The pyrin domain of zebrafish (Danio rerio) caspase a poses a problem of mixed charge: basic and acidic side chains lie close together on its helices and loops, with a few leucines among them. A binder must accommodate both charges while paying the cost of stripping water from them.

Target sequence: HLQDALSNIGADNLRRFQSRLGDRKQEPRVRKSTIEKLKDEIDLVDLLVNTFTSDAVSVTVDILRGIKCNAVAE

Starting antibody Fv: VH: EVQLVQSGAEVKKPGSSVKVSCKASGYTSRFEIISWVRQAPGQGLEWMGEILIKTGGAYYAQKFQGRVTITADESTSTAYMELSSLRSEDTAVYYCARDNPSLGAFDYWGQGTLVTVSS VL: NFMLTQPHSVSESPGKTVTISCTRSSGSIGDSSVQWYQQRPGSAPTTVIYRNSNRPSGVPDRFSGSIDSSSNSASLTISGLKTEDEADYYCQSEDRSLDGEVFGGGTKLTVL

All structures and binding effects here were computed, and none was measured. Numbering runs sequentially along each chain and follows no antibody scheme. Binder residues are marked heavy-chain or light-chain; the rest belong to the target. Each variant was compared with the template, the best design so far.

## Heavy-chain K54->Y

Taken alone, this variant was predicted to bind far less tightly than the template. The CDR-H2 lysine had formed salt bridges with target D43 and D46, which a neutral tyrosine cannot make. That loss probably mattered, although the variant could not be placed reliably.

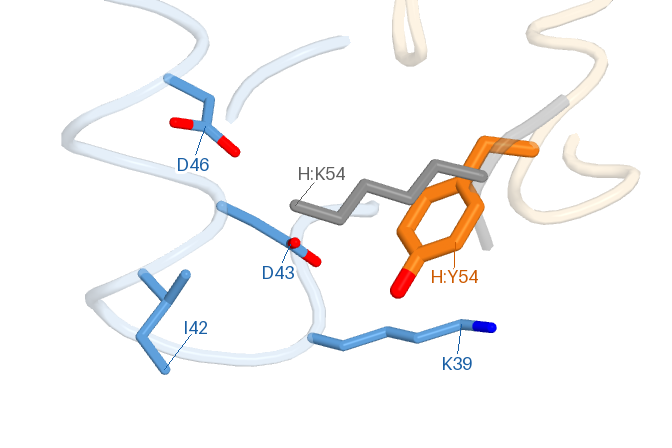
Heavy-chain K54->Y, with the old side chain gray, the new one orange, and target K39, I42, D43 and D46 blue. In every panel, a dashed line is a polar contact in that particular model; the text follows the consensus of the predictions, so the two can differ.

## Heavy-chain T55->Y

Put simply, this mutation was expected to make the binder stick far less tightly. The CDR-H2 threonine had hydrogen-bonded to the target's K37 backbone and rested against K39. The new geometry was uncertain, but a large ring may not fit so near the backbone.

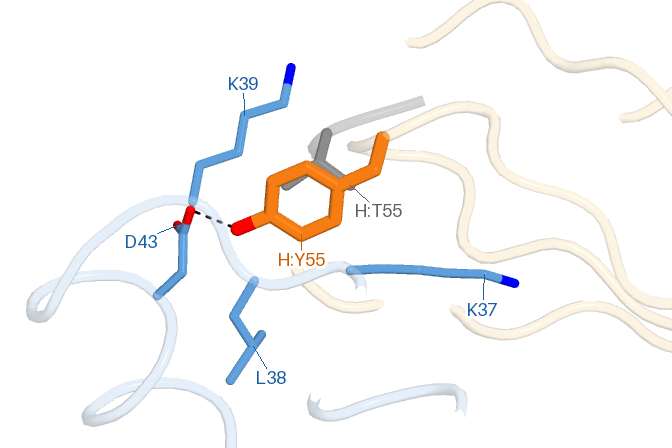
Heavy-chain T55->Y beside target K37, L38, K39 and D43.

## Heavy-chain E32->D + T55->I + P101->L

The model suggested that these mutations left affinity far lower. Heavy-chain E32 had lacked a stable partner, while heavy-chain P101 in CDR-H3 had touched target N50 and T51. Isoleucine removed the threonine hydroxyl near target K37, a plausible cost, but no dependable structure emerged to support it.

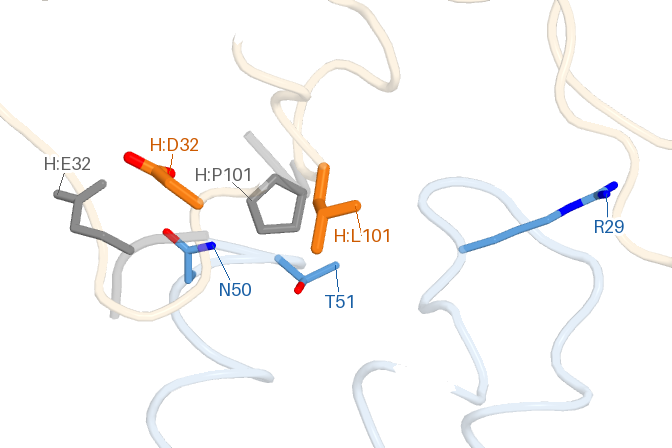
Heavy-chain P101->L + E32->D with target R29, N50 and T51.

## Heavy-chain F31->I + K54->S + S102->R

This mutant looked like a step backward in the prediction, and its placement was unresolved. It replaced the CDR-H1 ring that had covered target L38, D46, L47 and N50, the salt-bridging lysine, and a serine against target T51. Any of these could have contributed.

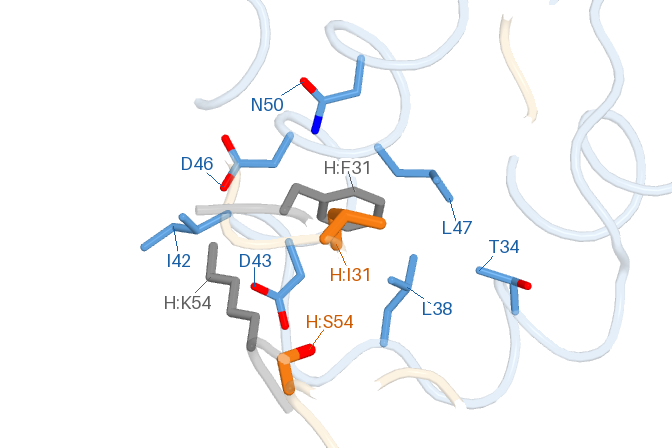
Heavy-chain F31->I + K54->S near target L38, D43, D46 and L47.

## Heavy-chain G57->E

On its own, this variant was predicted to bind less tightly. The CDR-H2 glycine had only grazed target K37, and the glutamate could not be positioned with confidence, so contacts did not explain the result. Perhaps the loop needed glycine's backbone freedom.

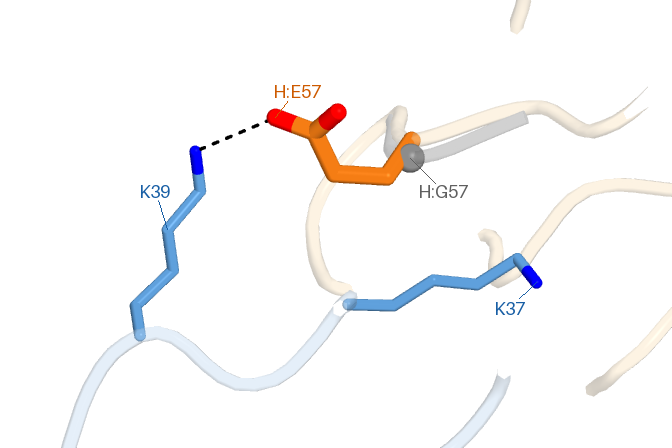
Heavy-chain G57->E beside target K37 and K39.

## Heavy-chain F31->N + S102->L + light-chain E94->Y

In short, these mutations made modelled binding far weaker. The original residues had touched the target's L38/L47 patch, T51 and R31, respectively. Polar asparagine seemed a poor match for leucines, though the changes were not separated and no trustworthy arrangement was found.

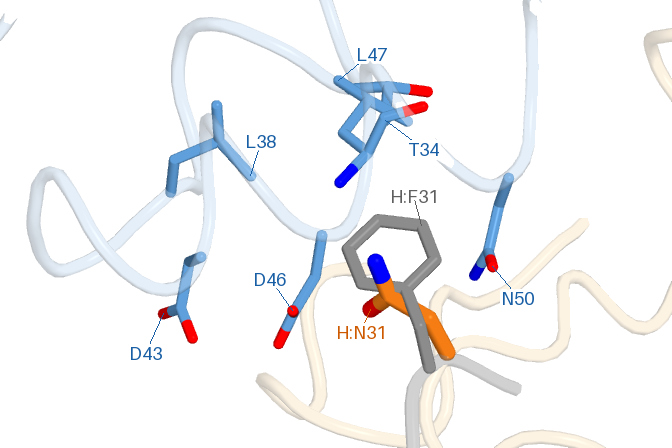
Heavy-chain F31->N near target L38, D46, L47 and N50.

## Heavy-chain T55->E + light-chain E94->I + R96->Y

The model put affinity slightly below the template's. In CDR-L3, tyrosine removed a positive charge beside target R29 and lay against R29 and R31, while isoleucine kept contact with R31. However, the new glutamate lost threonine's hydrogen bond and approached the like-charged target D43, and heavy-chain D99 lost its bridge to target R31. Gains and losses may have nearly cancelled.

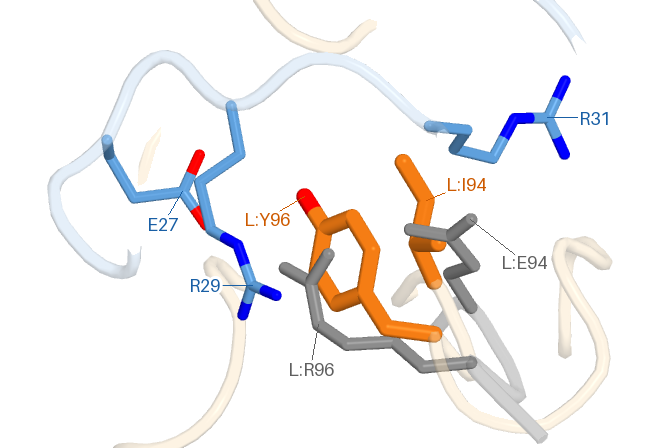
Light-chain R96->Y + E94->I with target E27, R29 and R31.

## Light-chain R51->H

Honestly, this mutant looked like a wash in the calculation. The CDR-L2 histidine kept contact with target E27 and added P28, and light-chain S33 gained hydrogen bonds to E27. The extra contacts brought no clear benefit, so the template stayed.

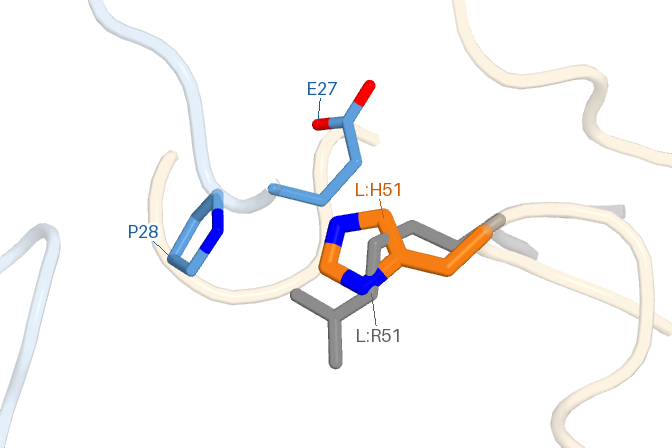
Light-chain R51->H beside target E27 and P28.

## Heavy-chain F31->T + T55->K + S102->R

Taken as a whole, this variant was expected to bind less tightly. The new lysine bridged to target D43, but heavy-chain K54 lost its bridges to D43 and D46. Threonine hydrogen-bonded to target D46 while giving up the ring's contacts with L38 and N50, and arginine reached T53. The new ion pair apparently displaced existing ones.

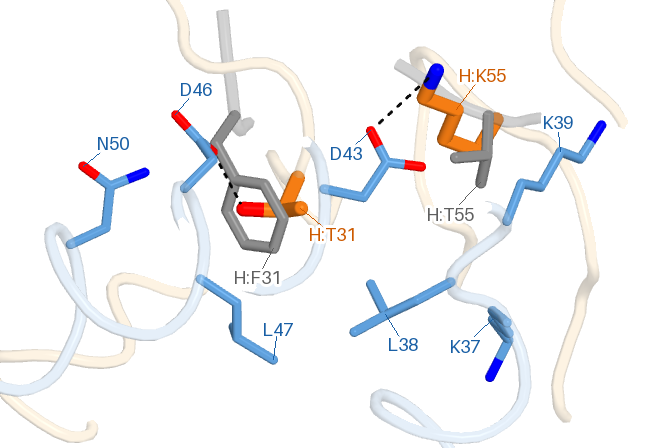
Heavy-chain F31->T + T55->K near target L38, K39, D43 and D46.

## Heavy-chain G57->D + Y59->E + light-chain D99->Q

Put simply, these mutations loosened predicted binding. Both new acids met target K37, the glutamate only marginally, without forming salt bridges. Glutamine gained a hydrogen bond to target E36, but the tyrosine's contact with S33 disappeared, as did the bridge from heavy-chain E50 to target R31. Opposite charges can be close without pairing.

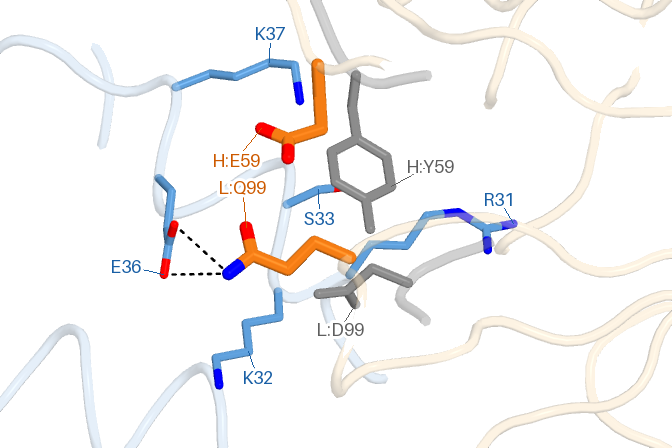
Light-chain D99->Q + heavy-chain Y59->E with target R31, S33, E36 and K37.

## Heavy-chain F31->I

The model suggested that this mutation left affinity lower than before. Isoleucine kept only target D46, losing L38, L47 and N50, and heavy-chain T55 lost its hydrogen bond. This single change isolated the phenylalanine, whose broad ring probably spanned a patch that a shorter, branched side chain could not.

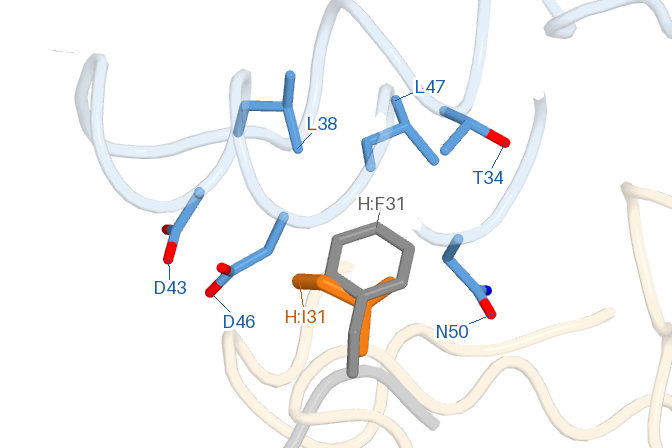
Heavy-chain F31->I near target L38, D46, L47 and N50.

## Heavy-chain S29->Y + D99->E + light-chain R96->D

This mutant looked like a large step backward in the prediction. An acid facing target R29 might seem attractive, but the variant also lengthened the CDR-H3 aspartate that had bridged to R31 and enlarged a serine near N50. Without a reliable structure, the cause stayed open.

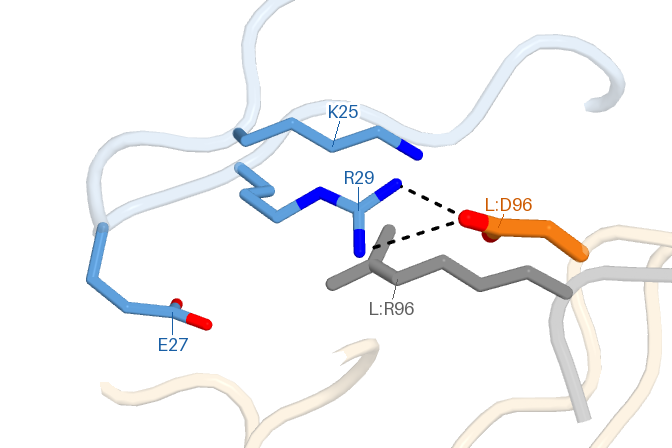
Light-chain R96->D beside target K25, E27 and R29.

## Heavy-chain E50->F + A58->E + light-chain R96->W

Taken together, these mutations were predicted to tighten binding, and the variant became the template. Phenylalanine traded salt bridges with target R31 and K37 for packing against R31, S33 and T34, and the new glutamate's backbone hydrogen-bonded to K37. Tryptophan lay against target R29 and R31, removing a like-charge encounter. Aromatic faces suit arginines, which may explain the gain, though no mutation was isolated.

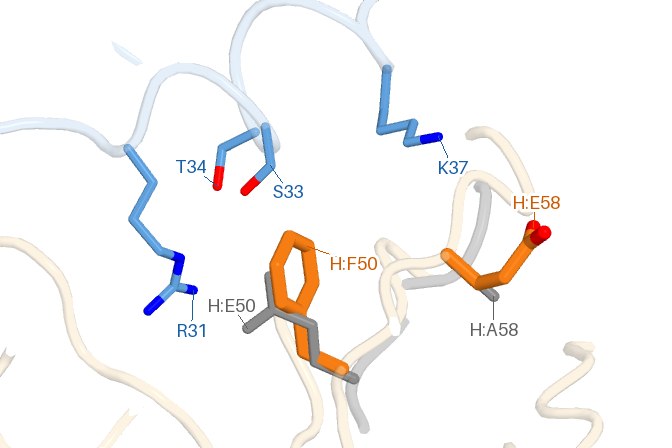
Heavy-chain E50->F + A58->E with target R31, S33, T34 and K37.

## Light-chain E94->N

Simply put, this mutation made the modelled binder stick slightly more tightly, and it was carried forward. In the template, the glutamate had formed a salt bridge with target R31, whereas asparagine made no persistent contact. The contacts did not explain the gain; perhaps burying the acid had cost more than its bridge repaid.

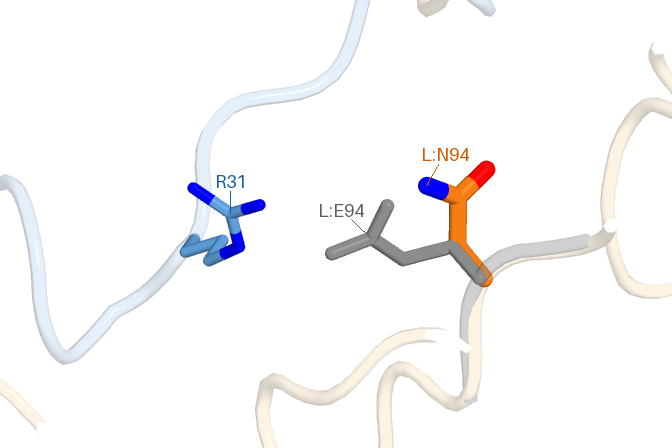
Light-chain E94->N beside target R31.

## Heavy-chain N100->Y

The model indicated far lower affinity. The CDR-H3 asparagine had just brushed target N50, and tyrosine found no lasting partner. Light-chain D99 exchanged a hydrogen bond to target S33 for contact with K32. Such small shifts hardly explained the drop, so the ring may have disturbed the loop.

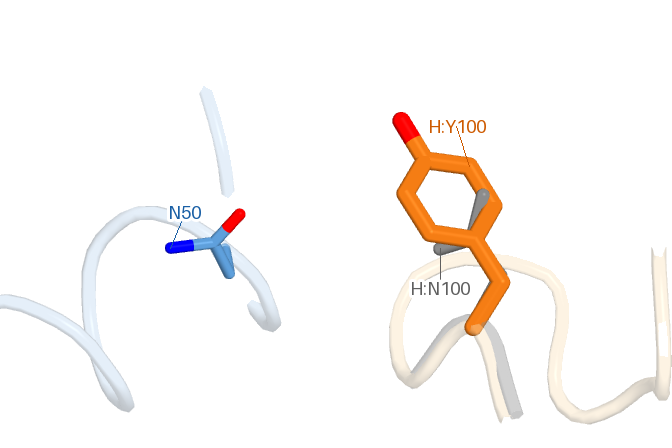
Heavy-chain N100->Y beside target N50.

## Heavy-chain F50->D + P101->L + light-chain S32->D

This mutant looked like an improvement in the prediction and became the template. The heavy-chain aspartate restored salt bridges to target R31 and K37, and the CDR-L1 aspartate added one to R29. Leucine touched target N50 and T51, where the template's proline had reached only T51. Charge pairing and packing may both have helped. The same leucine had appeared in a much poorer variant, a reminder that combinations conceal individual effects.

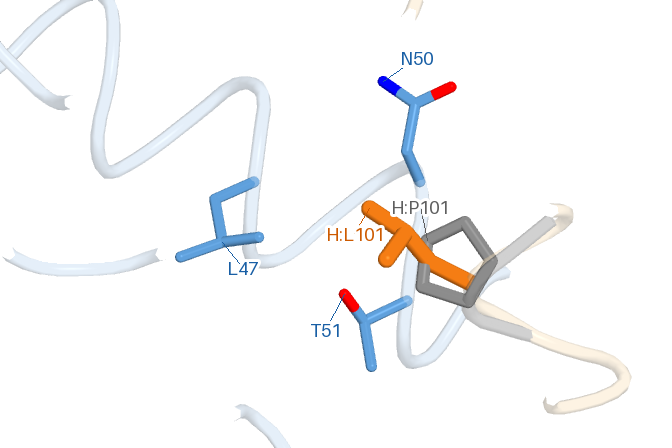
Heavy-chain P101->L near target L47, N50 and T51.

## Heavy-chain T55->Y + light-chain G30->R + S33->D

Taken as a whole, this variant was predicted to bind far less tightly, and its geometry was unsettled. The glycine had had no regular partner, but the serine had hydrogen-bonded to target E27, which aspartate could repel. Tyrosine replaced a threonine bonded to target K37 and K39 and, having already fared badly alone, was the likeliest cause.

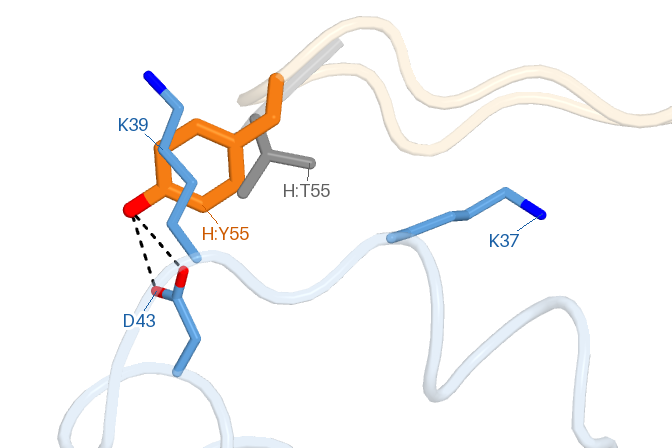
Heavy-chain T55->Y beside target K37, K39 and D43.

## What this target wants

The best design was the heavy-chain F50->D + P101->L + light-chain S32->D variant, predicted to bind far better than the start. Altogether it carried heavy-chain E50->D + A58->E + P101->L and light-chain S32->D + E94->N + R96->W.

Final sequence: VH: EVQLVQSGAEVKKPGSSVKVSCKASGYTSRFEIISWVRQAPGQGLEWMGDILIKTGGEYYAQKFQGRVTITADESTSTAYMELSSLRSEDTAVYYCARDNLSLGAFDYWGQGTLVTVSS VL: NFMLTQPHSVSESPGKTVTISCTRSSGSIGDDSVQWYQQRPGSAPTTVIYRNSNRPSGVPDRFSGSIDSSSNSASLTISGLKTEDEADYYCQSNDWSLDGEVFGGGTKLTVL

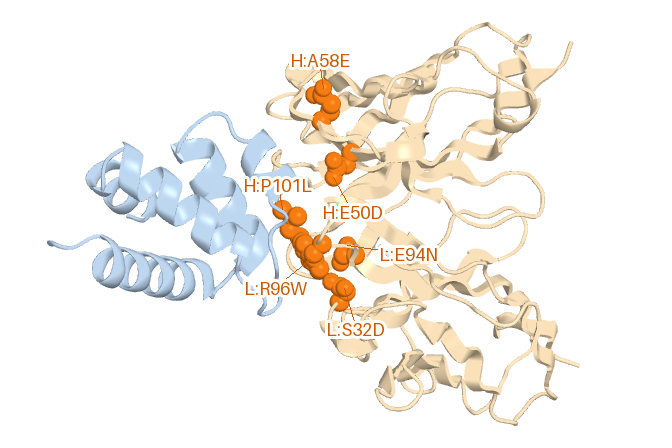
The final complex, with the target pale blue, the binder pale orange, and side chains that differ from the start as orange spheres.

The predictions favored matching charge locally. Acids at heavy-chain 50 and light-chain 32 and 101 paired with the target's basic R29, R31 and K37, while heavy-chain K54 met the acidic D43 and D46. They also favored broad packing surfaces: heavy-chain F31 over target L38 and L47, light-chain W96 against the arginines, and heavy-chain L101 on target N50 and T51, although the last two arrived only in combinations. Small hydroxyl residues at heavy-chain 55 and light-chain 33 supplied hydrogen bonds to the target's K37 backbone and E27.

The predictions argued against shrinking heavy-chain F31, replacing heavy-chain K54, putting tyrosine at heavy-chain 55 or 100, or placing an acid at heavy-chain 57. Added charges were no guarantee of progress, especially where established salt bridges were lost.